Researcher: The target is a GSKIP domain-containing protein from Pichia, or possibly one domain of it.

Target sequence: MSEVFCLKEYQFIVDNYTKLKYLEPLITKIELVKSDHSSSHLKVTWIEQVSERVFVDHEGWYVNPSEKYPTFEALAMKRSGGYHVKWGEALTERLNELDQLESD

Starting minibinder: SKRTSSEIVRDIVRVALGEGPYEEDAAEIEEGIDELAEIPVAKNLARKLRNSLNFYKKEAKKLPKAFHPRILVQFARDVLDILQEVIDEMRAAQ

Predicted structure:
């Protein structure tokens, strides 16, 4: 897979997670790391405060190349239990508030 | 029987996260947005969700088909922000 394609994929994830205006962080930090000597990657700091190098290729997203996932989000749910929990809590809280406001 | 805005949105998110065939899931989400738009108080929410889905559909055309399912997952994540934005707008109108 070309370096240009991979960089576009990484940048898309960075942009998607940094444009959120009202969502509490599901991920503490995502940085694109461009390297002259090795494959570029994302440096992802999970809410557990653990940082990992995340890669993408034509088979998917991974930290460990023997265990690839079809989406960045599927990888995130596997690598960060807090990601899954916070996502669900955030959805429920917002839907409960919507119900309340629509009932008024 | 008719569904509430919350039931429709929860179902839209479920479909977006389901990792099924992109074209079928996107069409199902569009149907949910259309249903949401029939609820007068939810028209603004439906509009924002449709705009977001349309943005992600355009982004999907720039990617190989193997990556299309992630577009709907990204959309689902944006739904949380859109919900909060709509909630804030409704509070300000009160």
């Amino acid at each position: 897979m070309s370096e240009v394609f991979c960089l576009k994929e990484y940048q898309f994830i960075v942009d998607n997670y940094t444009k959120l205006k009202y969502l509490e962080p599901l991920i503490t930090k995502i940085e694109l790391v461009k390297s002259d000597h090795s494959s570029s990657h994302l440096k992802v700091t999970w809410i557990e405060q653990v940082s990992e190098r995340v890669f993408v290729d034509h088979e998917g997203w991974y930290v460990n190349p023997s265990e690839k996932y079809p989406t960045f989000e599927a990888l995130a749910m596997k690598r960060s239990g807090g990601y899954h929990v916070k996502w669900g809590e955030a959805l429920t809280e917002r839907l409960n508030e919507l119900d309340q406001l629509e009932s008024d | 029987s008719k569904r509430t805005s919350s039931e429709i949105v929860r179902d839209i998110v479920r479909v977006a996260l389901g990792e099924g065939p992109y074209e079928e899931d996107a069409a199902e989400i569009e149907e949910g947005i259309d249903e949401l738009a029939e609820i007068p108080v939810a028209k603004n929410l439906a509009r924002k969700l449709r705009n977001s889905l349309n943005f992600y559909k355009k982004e999907a055309k720039k990617l190989p088909k193997a990556f299309h399912p992630r577009i709907l997952v990204q959309f689902a994540r944006d739904v949380l922000d859109i919900l909060q934005e709509v909630i804030d707008e409704m509070r300000a109108a009160q």

Where do they meet?

Modeller: On a mostly helical surface of the target. The structures and all shifts in binding are computed, with no measurement behind them. The binder's fourth helix runs from target F5 and F12, past W87, to L101, while its first helix covers target W87, L91 and L95. Each variant is built on and compared with the template, the best design so far.

Researcher: What does F55E do in the binder's third helix?

Modeller: It is predicted to be neutral. Phenylalanine only grazes target K19 and glutamate finds no lasting partner, so there seems little to lose.

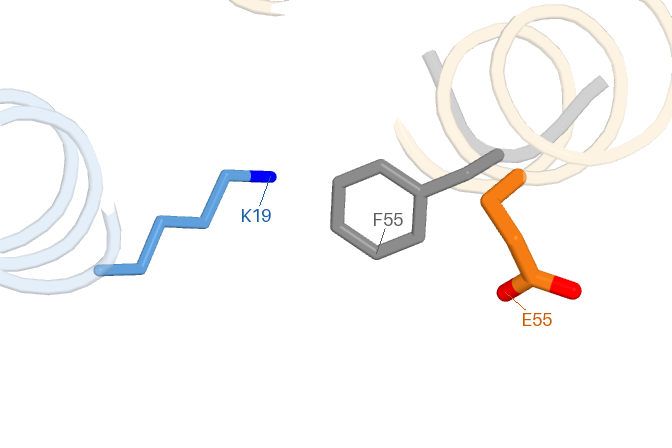
F55E beside target K19, with the old side chain gray, the new one orange and the target blue. Only one of the repeated predictions is pictured each time, with dashes for its possible hydrogen bonds; the description keeps to bonds found in a majority of the models.

Researcher: How about D81L and Q84W in the fourth helix, with Q94N at the tail?

Modeller: Predicted binding is weaker. Binder D81 hydrogen-bonds to the backbone of target K21, Y22 and L23, which a leucine side chain cannot do. Tryptophan keeps glutamine's contact with target Y22 and adds R94, while the tail loses a faint touch on target L101. Binder R70 also loses its salt bridge to target E9. The missing backbone bonds are a plausible cause, though no swap is isolated.

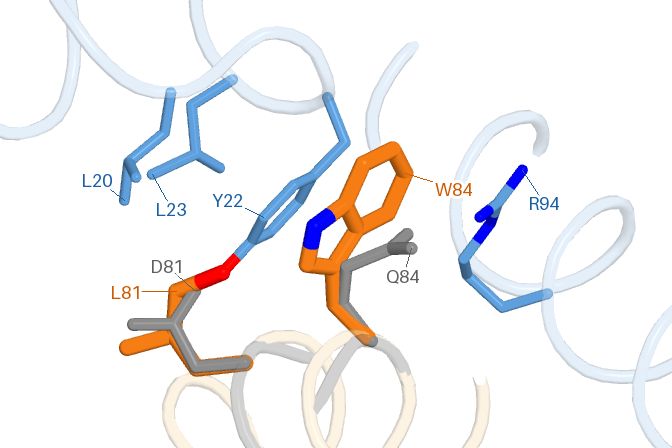
D81L and Q84W near target L20, Y22, L23 and R94, with the old binder laid onto the new pose.

Researcher: And L63M, in the loop before the fourth helix?

Modeller: That ranks about level. Leucine's slight contact with target E9 disappears with methionine, as do a few contacts elsewhere, at no evident cost.

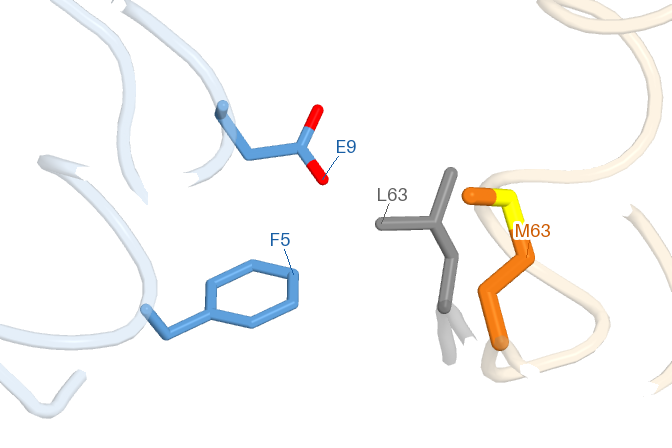
L63M near target F5 and E9.

Researcher: What if D81L comes with I87Q and M90F, all in the fourth helix?

Modeller: The variant ranks far lower. In the template, binder I87 rests against target R94, E97 and L101, and binder M90 against L101. The variant cannot be placed reliably, so its contacts are unknown. Disturbing that packing while removing D81's hydrogen bonds may be too much.

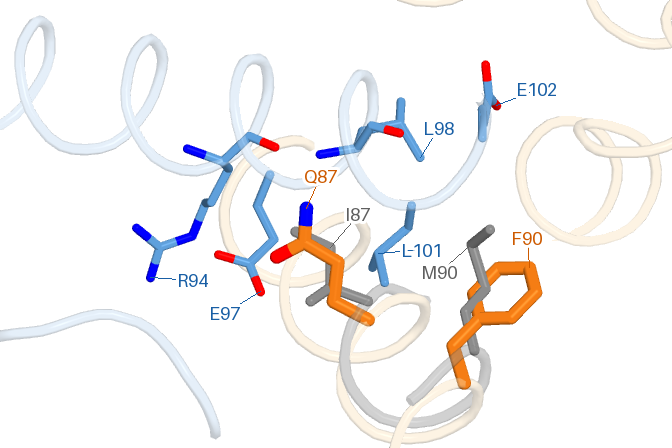
I87Q and M90F near target R94, E97 and L101, with the variant laid onto the template's pose.

Researcher: What about L83I in the same helix?

Modeller: Predicted binding hardly changes. Leucine touches target R94 and L95, whereas isoleucine, which branches nearer the backbone, keeps only R94. Gains and losses elsewhere may balance out.

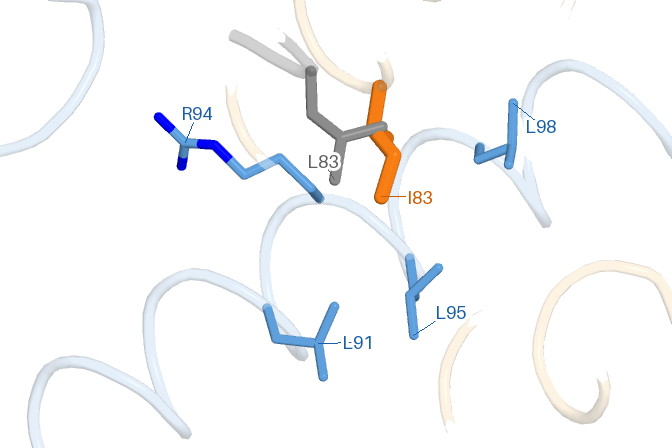
L83I among target L91, R94, L95 and L98.

Researcher: How does the loop swap V41H fare with R70L and I87W in the fourth helix?

Modeller: Together they are predicted to diminish binding greatly. The template's valine lies against target E102, its arginine pairs with E9 and its isoleucine meets R94, E97 and L101. Leucine cannot form that salt bridge and tryptophan may be too bulky, but no dependable pose emerges to support either explanation.

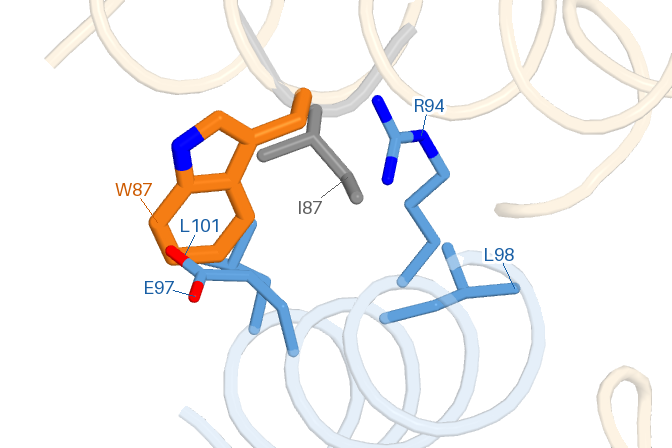
I87W near target R94, E97, L98 and L101, with the variant laid onto the template's pose.

Researcher: And R70H alone?

Modeller: Its predicted effect is neutral. Histidine gives up the salt bridge to target E9 but retains F12 and T71, adds I13 and hydrogen-bonds to E73. The bridge appears replaceable when other contacts compensate.

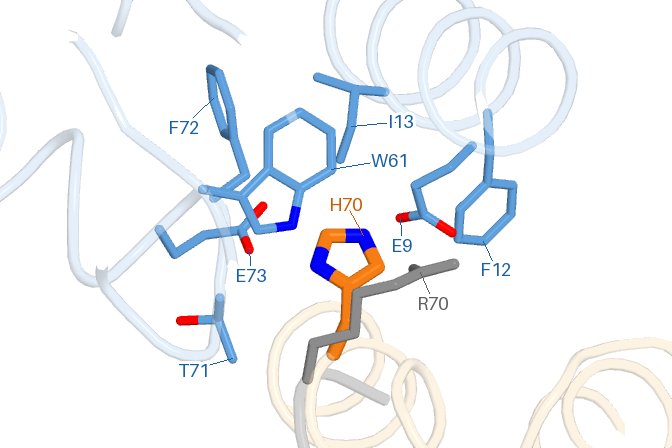
R70H among target E9, F12, I13, T71 and E73.

Researcher: What does L80M do, midway along that helix?

Modeller: The ranking stays about the same. Both side chains nestle among target L23, W87, A90, L91 and R94, suggesting that flexible, hydrophobic methionine fills the same space. The hydrogen bond to R94 comes from the binder's backbone and persists.

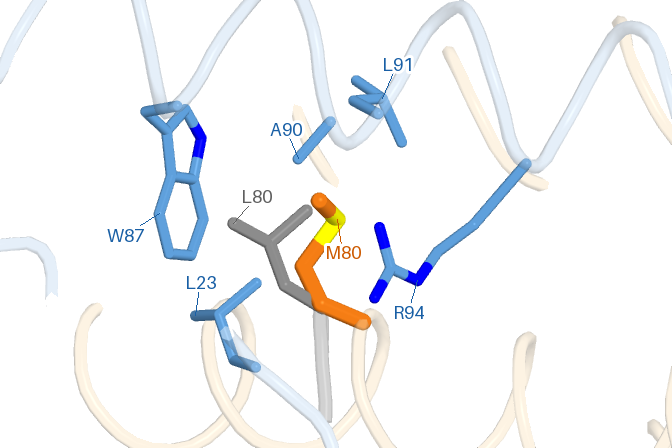
L80M among target L23, W87, A90, L91 and R94.

Researcher: And P69A, near the helix's start?

Modeller: Predicted binding is essentially unchanged. Either residue merely brushes target T71, which fits a peripheral role.

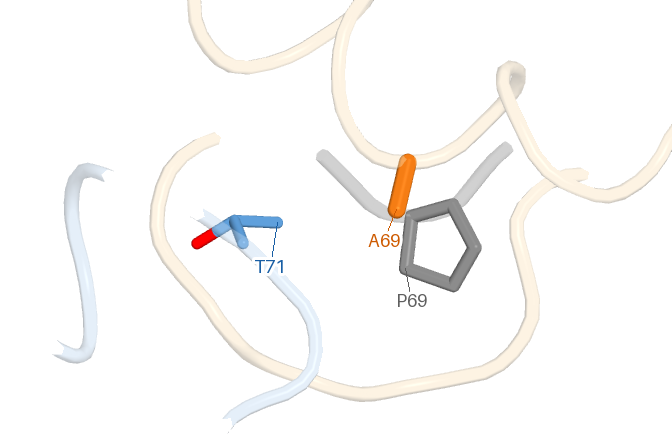
P69A beside target T71.

Researcher: What happens with Q74D, further along?

Modeller: It ranks alongside the template. Glutamine lies against target F12 and N16 and hydrogen-bonds to N16 and E73, while the shorter aspartate scarcely reaches F12 and N16. Those bonds may be worth little overall, since polar groups give up bonds with water to form them.

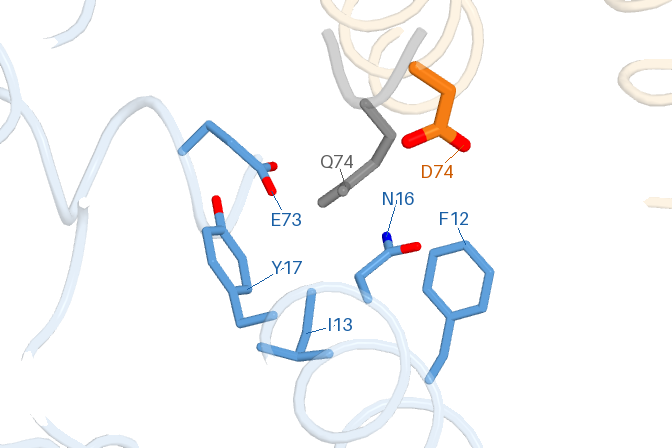
Q74D near target F12, N16 and E73.

Researcher: How about A66P, at the beginning of the fourth helix?

Modeller: This is predicted to boost binding, and the variant replaces the starting design as the template. Alanine has no steady contact, and proline only skims target H58 and P70. Elsewhere, binder R10 gains a hydrogen bond to target T92 and binder E19 meets target P70 and A74, while other contacts lapse. Proline's own contacts explain little, but its rigid ring may steady the start of the helix.

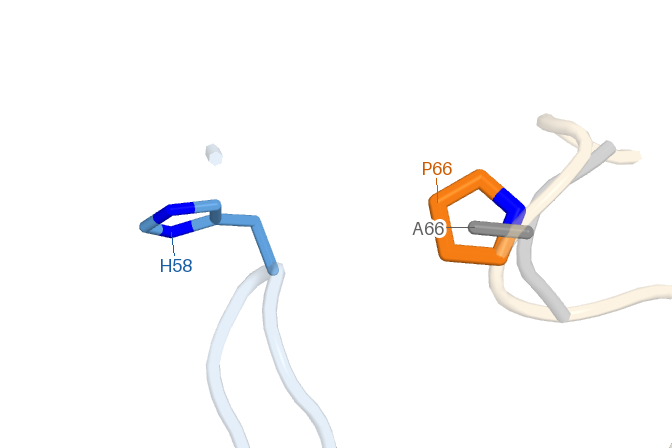
A66P beside target H58.

Researcher: And R77F, in the middle of that helix?

Modeller: Predicted binding is much stronger, so the swap joins A66P in the template. Arginine hydrogen-bonds to the side chain and backbone of target N16. Phenylalanine instead settles among target Y17, L20, L23, L26 and W87. Burying a nonpolar ring probably suits this aromatic, leucine-rich patch much better than holding a charge beside it.

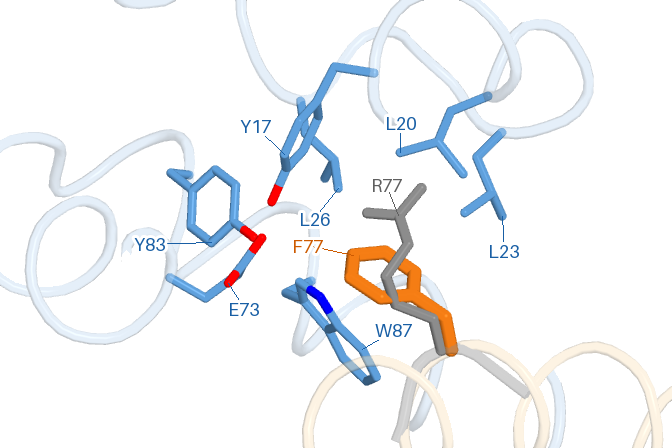
R77F among target Y17, L20, L23, L26 and W87.

Researcher: What about K2G near the binder's N-terminus, with I71A and V73A in the fourth helix?

Modeller: The combination ranks higher, and all three carry forward. Binder positions 2 and 71 have no stable target contact before or after. At position 73, alanine keeps target E73 but lets go of T71. Binder F77 now reaches target E73 too, while binder E19 leaves target A74. Smaller side chains may let the helix seat better, but no single swap can take the credit.

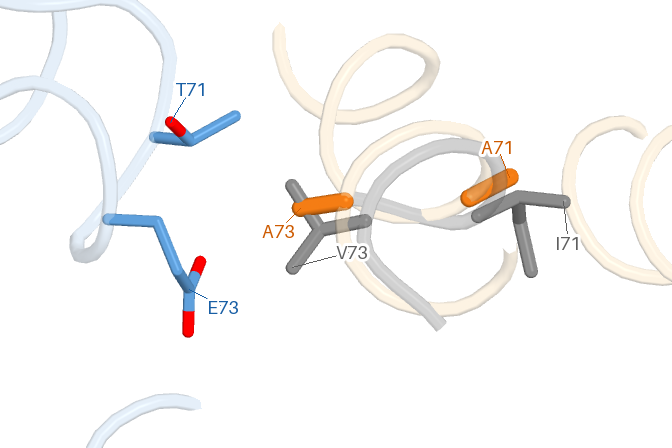
V73A and I71A with target T71 and E73.

Researcher: What comes of V9E in the first helix, together with V41Q and R70Q?

Modeller: They are predicted to be strongly deleterious. Binder position 9 still meets target L95, now putting a charge against a hydrophobic side chain, and binder S6 loses its hold on that leucine. Position 41 still touches target E102. Binder Q70 trades target E9 and F12 for contact with T71 and hydrogen bonds to W61, E73 and the F72 backbone. Burying glutamate could be costly, though the other swaps may contribute.

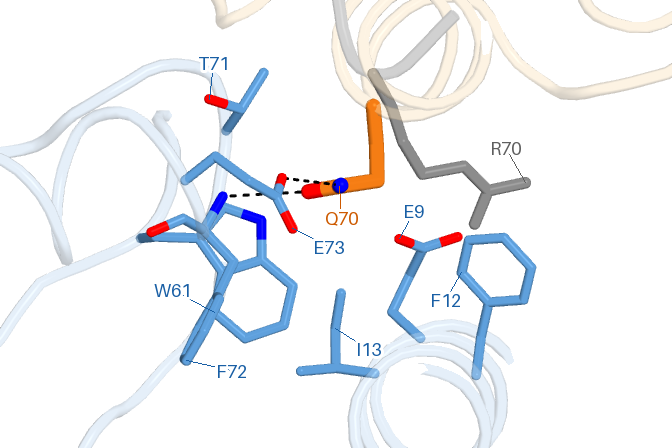
R70Q among target E9, F12, W61, T71, F72 and E73.

Researcher: And R91K, at the far end of the fourth helix?

Modeller: Predicted binding holds steady. Lysine preserves the positive charge, the salt bridge to target E97 and the contact with L101.

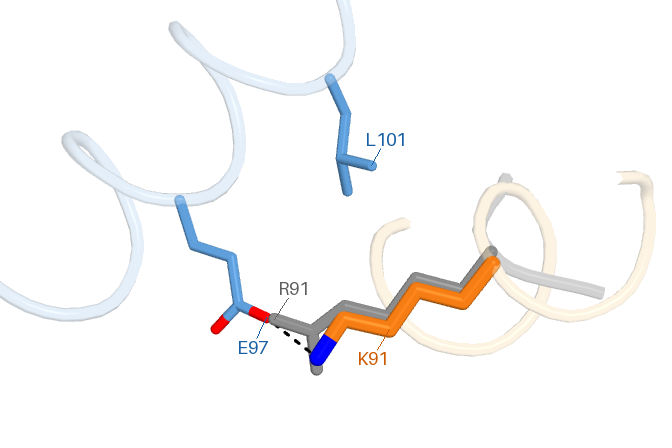
R91K beside target E97 and L101.

Researcher: How do V13A and L17N in the first helix fare with F67W in the fourth?

Modeller: Predicted binding is far weaker. Alanine still touches target W87 and L91, asparagine keeps W87 and adds M77, and tryptophan retains M1, F5, E9 and V56. The contacts alone don't explain the drop. Smaller or more polar residues may cover target W87 poorly, or the larger ring may fit awkwardly.

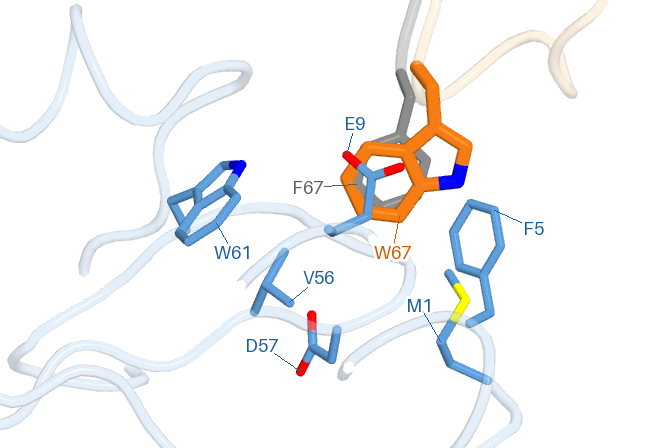
F67W among target M1, F5, E9 and V56.

Researcher: Which design ranks highest overall?

Modeller: The one carrying K2G, A66P, I71A, V73A and R77F. It ranks far above the start, with a confidently predicted interface.

Its sequence: SGRTSSEIVRDIVRVALGEGPYEEDAAEIEEGIDELAEIPVAKNLARKLRNSLNFYKKEAKKLPKPFHPRALAQFAFDVLDILQEVIDEMRAAQ

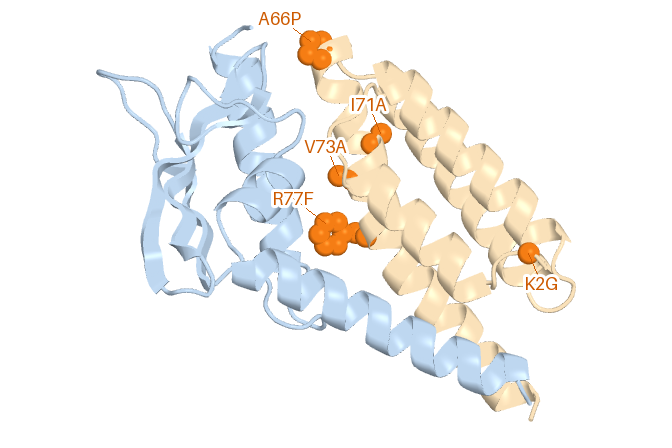
The final complex, with the target pale blue, the binder pale orange and the changed side chains as orange spheres.

Researcher: So what does this target want from a binder?

Modeller: The predictions most clearly favor phenylalanine at binder position 77, facing the hydrophobic patch around target L23 and W87, with leucine or methionine nearby at 80. They also favor proline at 66 and, as a group, glycine at 2 with alanines at 71 and 73. Arginine or lysine serves at 91, and arginine or histidine at 70.

The remaining evidence comes from combined swaps and is less certain. It favors keeping binder V9, V13, L17, V41, F67, I87 and M90 hydrophobic and near their present size, and keeping D81 for hydrogen bonding around target Y22. It argues against putting charged or polar side chains in place of the nonpolar ones covering target W87, L95 and L101.